User: My target is the UPF0250 protein NCTC12239_01719 from Legionellales, possibly one domain of it: MTKKSIIEFPCDFPVKIIGINSDVFLEEIRIIVNQHFPDFNHDNLTHKLSEKSSYLAITVTVCAINQEMLDSFYQDLTKHPDVKMVL

My starting binder is this nanobody: DVQLVESGGGLVQAGGSLRLSCAASGFTFSDYAMYWGRQAPGKGREWVSGILRHGGITAYASSVKGRFTISRDNAKNTLYLQMNNLKPEDTALYYCARSYKYGGEFYYYWGQGTQVTVSS

The two are predicted to dock like this:
């Protein structure tokens, strides 16, 4: 029996985004977050530079009401040229 | 050296429309995400809308989504905000913004703003 994990919605879902620390990376991630979650509280966004400051790890905790909302968000994140990984 | 100059504000009746412009200079406009913000009398600054450096994704505060449209023309170094179905609560000083890094933190350059007044 093969099953994917079932997420119960609505849920607070932590999303980790790792990418190139360009001058605009963090701010463009904020815009993508706001497109999908217009009322997102930016206090729920944290970030950490890599040891050599070449990568930025961003964690956003979003309130997702269904799987379509998460999938749409992940698609736009992975299309961004500075993004290396979305977890 | 960074300059952001807003225009297009004015007095308009509720239900009306205005188009704001922001002329940018002193930096490579196409390398930066851009924002619109507003400040009503006696209130703090409110984020209104943002757009990626190449225009591929736009975002809006829930209070304006469906009525306002952000756009940019990178060849003209100009940011726009089309405002439709204006309401009295949209009355504010509207300004465009660009982020910058300093000391590992992010800050904003803001224009002087253009006044929008919506009468009932």
């Amino acid at each position: 029996m093969t099953k994917k994990s079932i997420i119960e919605f609505p849920c607070d879902f932590p999303v980790k985004i790792i990418g190139i620390n360009s001058d605009v990376f963090l701010e463009e991630i904020r815009i993508i977050v706001n497109q999908h979650f217009p009322d997102f509280n930016h206090d729920n966004l944290t970030h950490k530079l890599s040891e050599k400051s070449s990568y930025l790890a961003i964690t956003v905790t979003v309130c997702a009401i269904n799987q379509e909302m998460l999938d749409s968000f992940y698609q736009d994140l992975t299309k961004h040229p500075d993004v290396k990984m979305v977890l | 050296d960074v300059q952001l100059v807003e225009s297009g504000g004015g007095l308009v009746q509720a239900g009306g429309s205005l188009r704001l412009s922001c002329a940018a200079s002193g930096f490579t406009f196409s390398d930066y995400a851009m924002y619109w913000g507003r400040q009503a009398p006696g209130k703090g600054r409110e984020w209104v809308s943002g757009i990626l450096r190449h225009g591929g994704i736009t975002a809006y505060a829930s209070s304006v989504k469906g009525r306002f449209t952000i756009s940019r023309d990178n060849a003209k170094n100009t940011l726009y905000l089309q405002m439709n179905n204006l309401k009295p609560e949209d009355t504010a000083l509207y300004y465009c913004a660009r982020s910058y890094k300093y000391g590992g933190e992010f800050y904003y350059y803001w224009g002087q703003g253009t006044q929008v007044t919506v009468s009932s």

Where does it sit?

Advisor: The complexes discussed here are models, so every structure and binding outcome is computed rather than measured. Numbering runs sequentially along each chain, without an antibody scheme.

The nanobody lies along a target helix that pairs acidic Glu27 and Glu28 with hydrophobic Val24, Ile31 and Ile32. Binder Tyr35 in CDR1 and Tyr108 in CDR3 hydrogen-bond to target Glu27. In CDR2, Arg53 forms salt bridges with target Glu28 and Asp82, while binder Leu52, Ile57 and Ala59 pack along the helix. Each mutant is compared with the reference, the best design so far.

User: What does G50T+I51P+I57L+Y108P do?

Advisor: It is predicted to bind much more weakly, with no reliable pose. In the reference, binder Gly50 and Ile51 graze target Ile31, binder Ile57 rests on target Ile32, Gln35 and Asp76, and binder Tyr108 hydrogen-bonds to target Glu27. Proline cannot donate that bond, and either proline might distort the backbone.

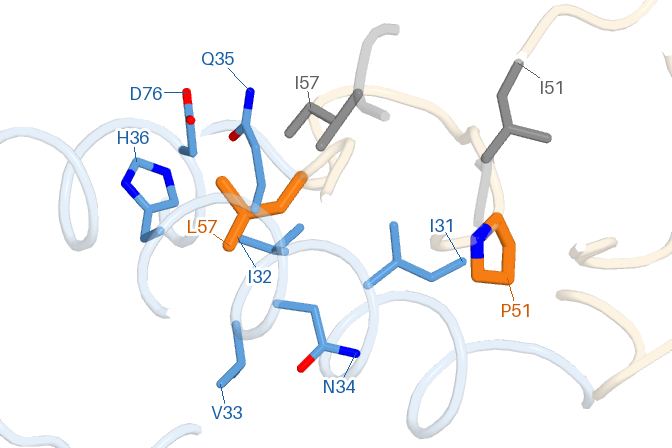
I57L and I51P on the reference pose near target Ile31, Ile32, Gln35 and Asp76, with old side chains gray, new ones orange and target residues blue. These views use one predicted model apiece and draw its polar contacts as dashes; the text goes by what most predictions agree on, which may be fewer bonds.

User: And A33V+Y35W+G50F+T58N?

Advisor: Predicted affinity is far lower, and the binder's placement is uncertain. Tryptophan lacks the hydroxyl that binder Tyr35 offers target Glu27. Three positions near target Ile31 also grow together, so crowding is plausible, though no single mutation can be blamed.

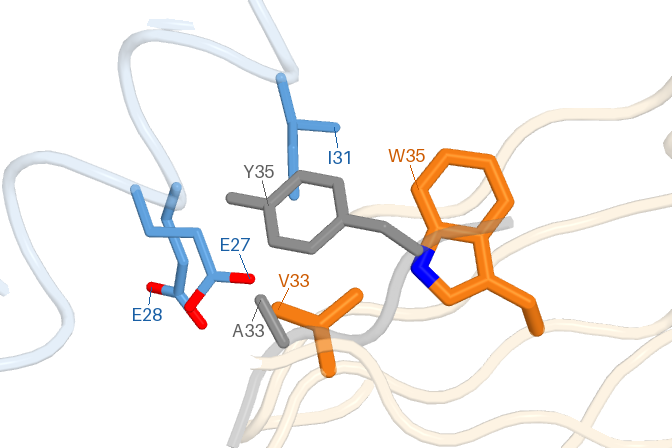
A33V and Y35W beside target Glu27, Glu28 and Ile31.

User: How about D31A+Y32F+S99K+K101Y?

Advisor: These mutations are predicted to destabilize the complex severely. Binder Asp31 and Tyr32 only brush the target, whereas Ser99 packs against target Glu27 and binder Lys101 hydrogen-bonds to target Asn21. A lysine at 99 could complement the glutamate's charge but may lack room; there is no dependable pose to check.

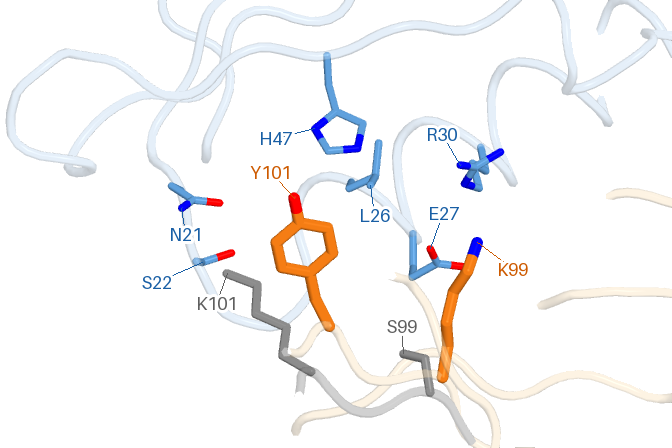
S99K and K101Y on the reference pose near target Asn21, Leu26 and Glu27.

User: What happens with T58Q+A59Y+S99R+K101H?

Advisor: Predicted binding is much weaker, and the new contacts are unresolved. Binder Ala59 sits against target Ile31, Asn34 and Gln35, and binder Ser99 against target Glu27. Enlarging these small side chains may push the surfaces apart.

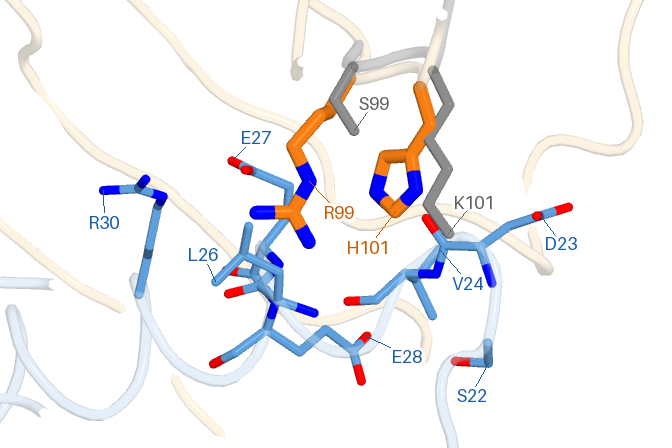
S99R and K101H on the reference pose near target Asp23, Glu27 and Arg30.

User: What about K101L alone?

Advisor: Predicted affinity is essentially unchanged, so the reference stays. Binder residue 101 trades its hydrogen bond to target Asn21 for packing against target Asp23. Binder Phe106 gains contact with target Arg30, while binder Tyr35 loses its bond to the target's Glu27 backbone. The gains and losses may cancel, and the lysine appears dispensable.

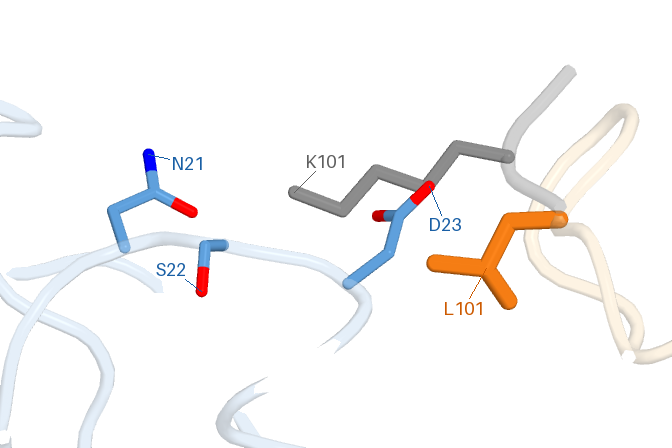
K101L beside target Asn21, Ser22 and Asp23.

User: How does D31Y+Y32M+R53K+T58N fare?

Advisor: It is predicted to diminish binding greatly, leaving no trustworthy pose. Of the replaced binder residues, only Arg53 engages the target closely, at Val24, Glu28 and Asp82. Lysine keeps the charge but may not span both acids as arginine's broad guanidinium group does. The other mutations could also contribute.

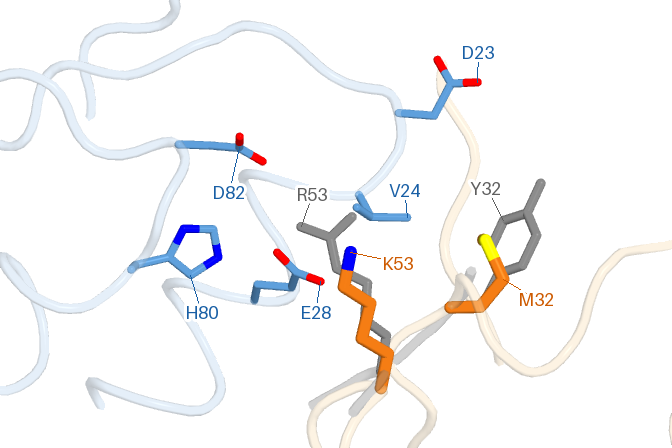
R53K and Y32M near target Val24, Glu28 and Asp82.

User: And D31I+Y35G+I51E+R53Y?

Advisor: This mutant is predicted to bind far more weakly and cannot be placed reliably. It removes both the binder's Tyr35 side chain, which meets target Glu27 and Ile31, and the positive charge facing target Glu28 and Asp82. Either loss could matter, as could putting a charge at hydrophobic binder position 51.

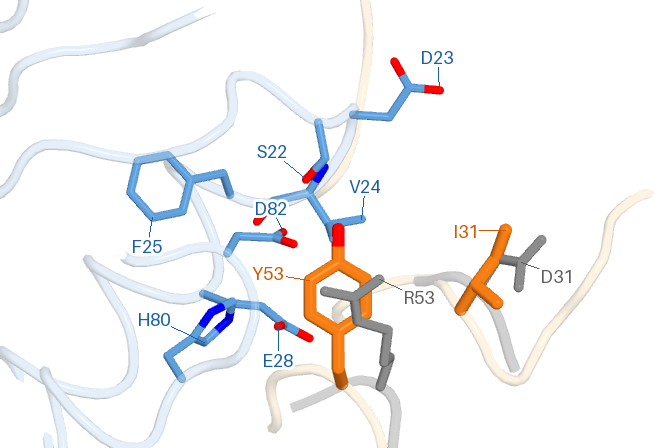
R53Y and D31I on the reference pose near target Val24, Glu28 and Asp82.

User: What is the effect of Y32M+Y35W+I57Q+F106Y?

Advisor: The complex is predicted to be much less stable, with an uncertain geometry. Polar glutamine may suit target Ile32 less well than binder Ile57 does, and tryptophan may disrupt binder Tyr35's bonds to target Glu27. Binder Phe106, which lies against target Leu26 and Glu27, changes too, so the causes cannot be separated.

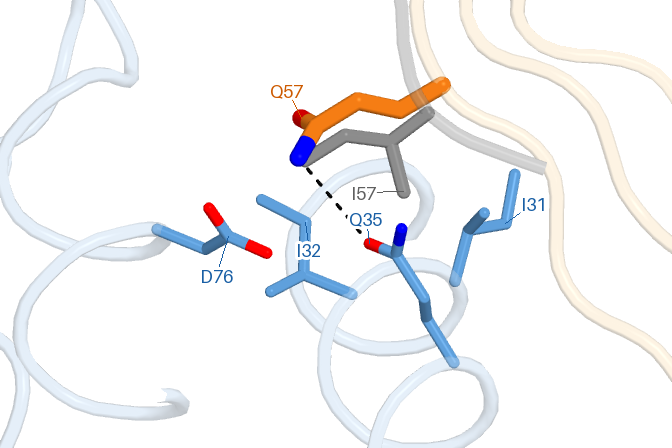
I57Q beside target Ile31, Ile32, Gln35 and Asp76.

User: What does S99I do by itself?

Advisor: It lowers predicted affinity sharply. Binder Ser99 nestles against target Glu27, and a branched hydrocarbon may crowd that carboxylate while offering it no polar partner. That is an inference, since the mutant has no convincing pose, but the loss does trace to this one position.

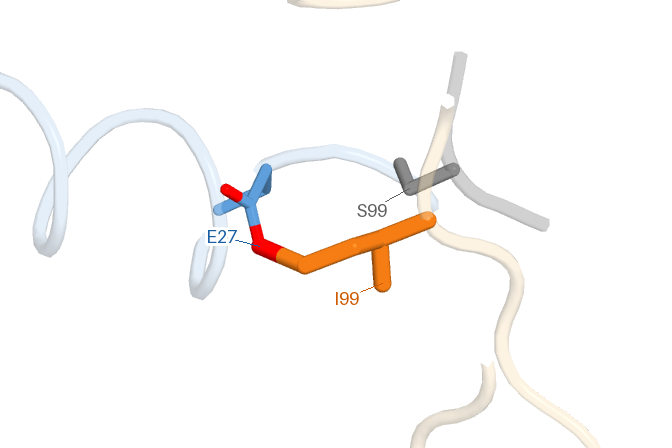
S99I beside target Glu27.

User: And G50E?

Advisor: It is predicted to bind more weakly. Binder Gly50 only skims target Ile31, and the mutant's contacts are uncertain. Glutamate brings bulk and charge close to a hydrophobic side chain, where shedding its water is probably costly.

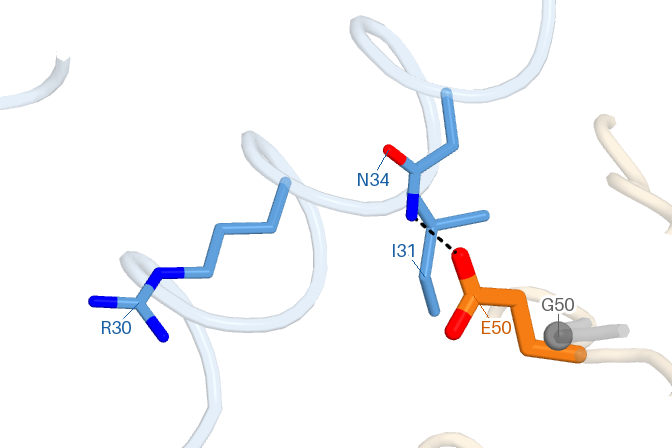
G50E near target Arg30, Ile31 and Asn34.

User: How about A59D?

Advisor: This mutation is predicted to destabilize the complex strongly, and no clear pose emerges. The methyl group of binder Ala59 fits against target Ile31, Asn34 and Gln35. Aspartate is larger and has no positive partner among them, so size, charge or both may be responsible.

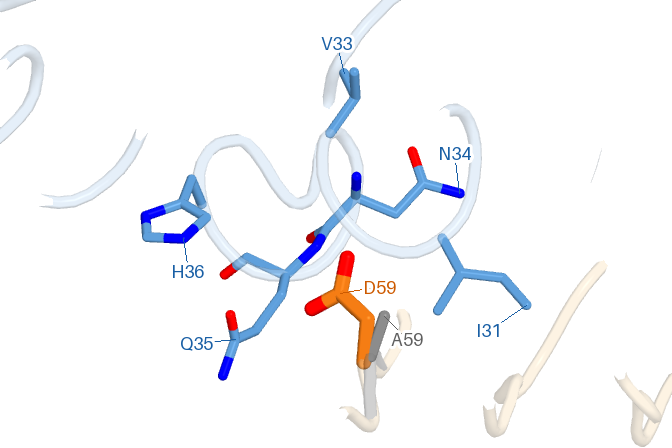
A59D on the reference pose near target Ile31, Asn34 and Gln35.

User: What comes of Y32S+Y35H+T58Q+A59E?

Advisor: Much weaker binding is predicted, without a settled pose. Glutamate at binder position 59 may fit as poorly against target Ile31 as aspartate seems to. Histidine could also alter binder Tyr35's bonds to target Glu27, while the other two positions make only glancing contact in the reference.

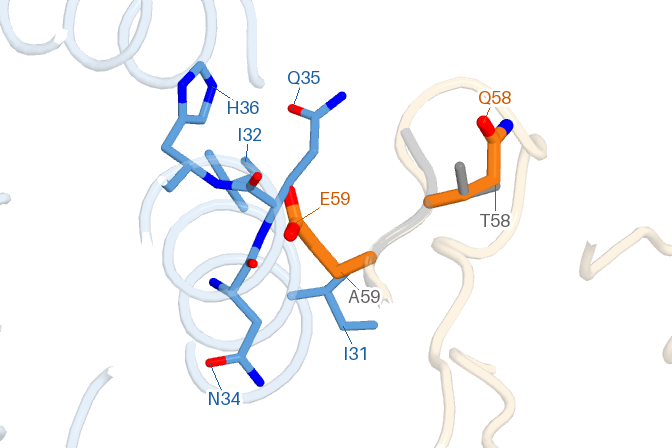
A59E and T58Q on the reference pose near target Ile31, Asn34 and Gln35.

User: And D31K+G55R+G56N+Y100V?

Advisor: Predicted affinity falls steeply, and the contacts do not explain why. Binder Asp31 just reaches target Val24, the other three residues have no persistent target contact, and the mutant's pose is unreliable. The glycines may permit a CDR2 turn that other residues strain.

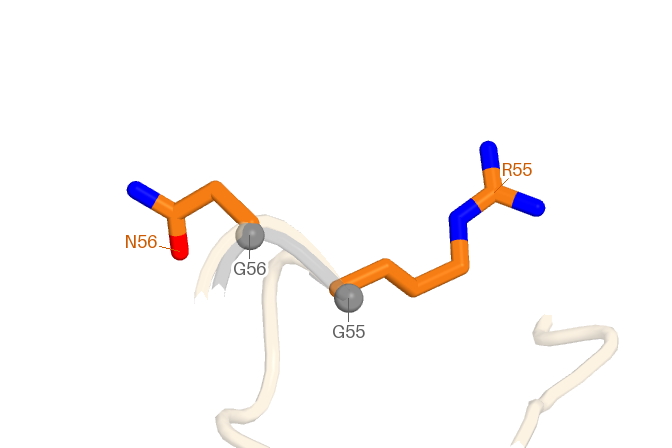
G55R and G56N, with no target residue close enough to draw.

User: What about L52D+S99D+K101D+Y102D?

Advisor: The set is predicted to diminish binding drastically, with no credible placement. Binder Leu52 covers target Glu28 and Ile31, and binder Ser99 adjoins target Glu27. The aspartates probably sacrifice hydrophobic packing and repel an already acidic surface.

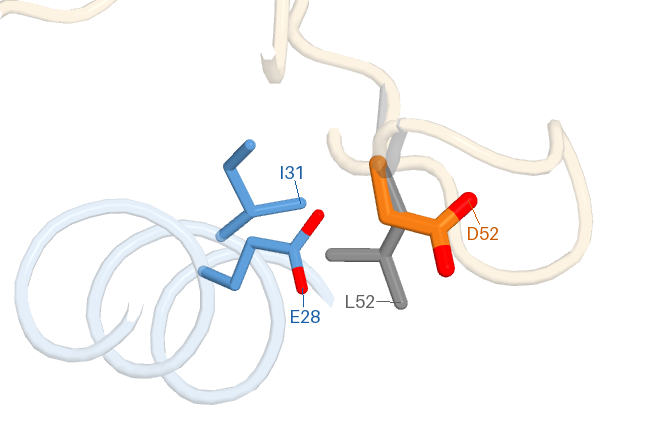
L52D on the reference pose beside target Glu28 and Ile31.

User: What does Y35N do?

Advisor: It is predicted to bind much more tightly and becomes the reference. Binder Asn35 still hydrogen-bonds to target Glu27, but gives up tyrosine's bond to that residue's backbone and its packing against target Ile31. Binder Tyr108 now also packs against target Glu27, and binder Lys101 bonds to the backbone of target Asn21, while binder Arg53 loses its packing with target Val24. A compact amide may let the surfaces settle together while keeping a hydrogen-bond donor. Glycine and histidine are smaller than tyrosine too, but their companion mutations obscure their own effects.

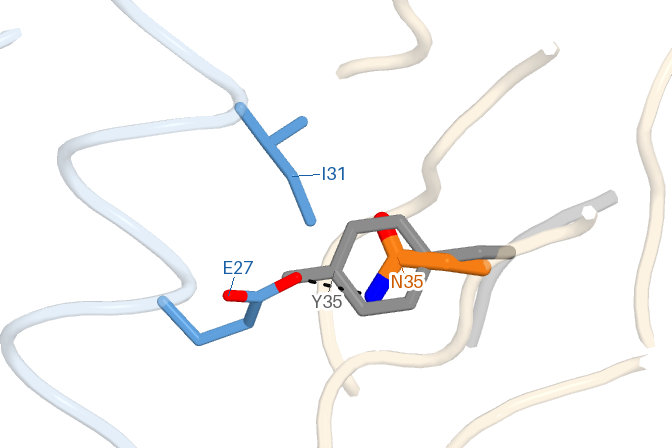
Y35N beside target Glu27 and Ile31.

User: With Asn35 in place, what about A33P+Y100R+K101R+Y108E?

Advisor: These mutations are predicted to boost binding, and all four join the reference. Binder Pro33 packs against target Val24, Glu27 and Glu28, where alanine packs only against Glu28. Unlike Tyr100, which has no lasting target contact, binder Arg100 forms a salt bridge with the target's Glu27, lies against its Arg30 and hydrogen-bonds to its Asn34 and His42.

In exchange, binder residues 101, 106 and 108 let go of target Asn21, Leu26 and Glu27, respectively. The broader packing and new charge pair plausibly outweigh those losses, though no mutation's share is isolated.

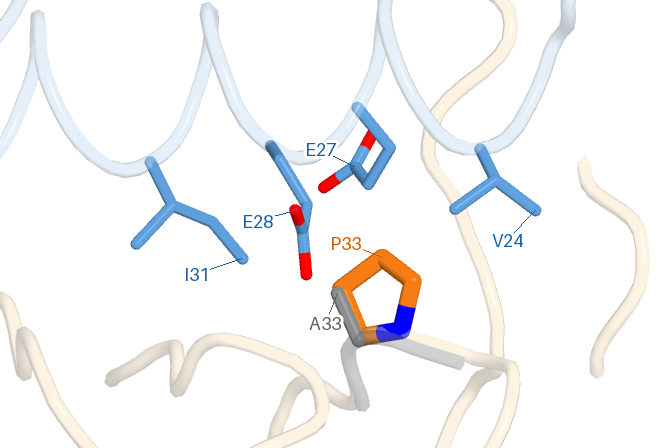
A33P beside target Val24, Glu27, Glu28 and Ile31.

User: How does N35T+L52F+R98L+R100N compare?

Advisor: Its predicted affinity is far lower, so the reference stands. The pose shifts, binder Thr35 and Asn100 lack their predecessors' bonds to target Glu27, and binder Leu98 loses a faint contact there. Binder Phe52 keeps leucine's partners and adds target His80, but binder Arg53 loses its salt bridge to target Asp82 and its packing against target Glu28. Binder Ile57 also leaves target Ile32. The extra aromatic contact apparently cannot replace the polar network.

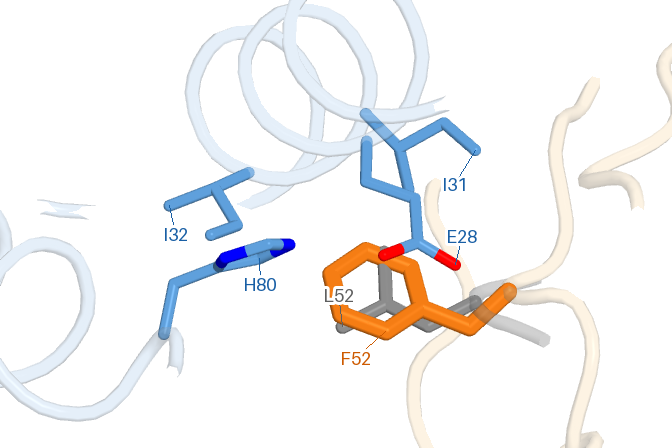
L52F beside target Glu28, Ile31, Ile32 and His80.

User: And D31R+Y32R+G50E+S99I?

Advisor: It is predicted to bind much more weakly, with no well-defined pose. It replaces binder Tyr32, which now rests on target Val24, and includes G50E and S99I, each predicted to weaken the starting design. Adding arginines near an acidic site does not appear to offset them.

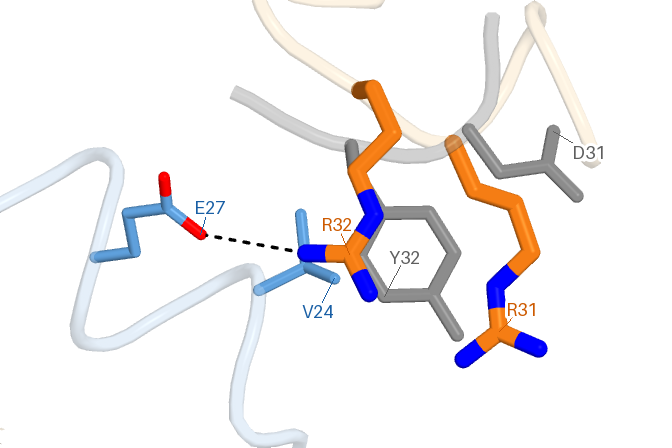
Y32R and D31R near target Val24 and Glu27.

User: Which design is best overall?

Advisor: The one carrying A33P+Y35N+Y100R+K101R+Y108E, which has a confidently modelled interface and is predicted to bind far more tightly than the start: DVQLVESGGGLVQAGGSLRLSCAASGFTFSDYPMNWGRQAPGKGREWVSGILRHGGITAYASSVKGRFTISRDNAKNTLYLQMNNLKPEDTALYYCARSRRYGGEFYEYWGQGTQVTVSS

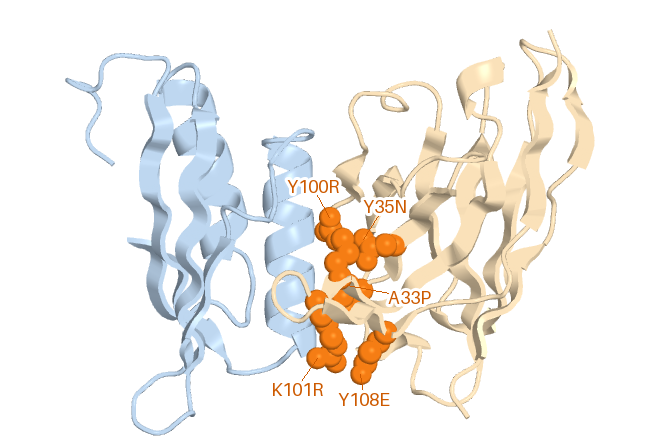
The whole final complex, with the target pale blue, the binder pale orange and side chains that differ from the start as orange spheres.

User: What does this target want from a binder?

Advisor: The predictions favor well-placed donors and positive charges facing its acids: binder Asn35 and Arg100 at target Glu27, and binder Arg53 between target Glu28 and Asp82. They also favor hydrophobic cover for the helix, with binder Tyr32 and Pro33 at target Val24, and binder Leu52 and Ile57 over the target's Ile31 and Ile32 patch. Binder Trp47, Ser62 and Tyr102 extend the interface to target Asn34, Asp39 and His42, respectively.

Single mutations give the clearest guidance for the binder: prefer a compact amide to tyrosine at 35, keep Ser99 small and polar, and keep Gly50 and Ala59 small and uncharged. More tentatively, the predictions for combined mutations argue against replacing binder Arg53 or Arg100, disturbing the CDR2 glycines, or clustering acidic side chains opposite the target's glutamates.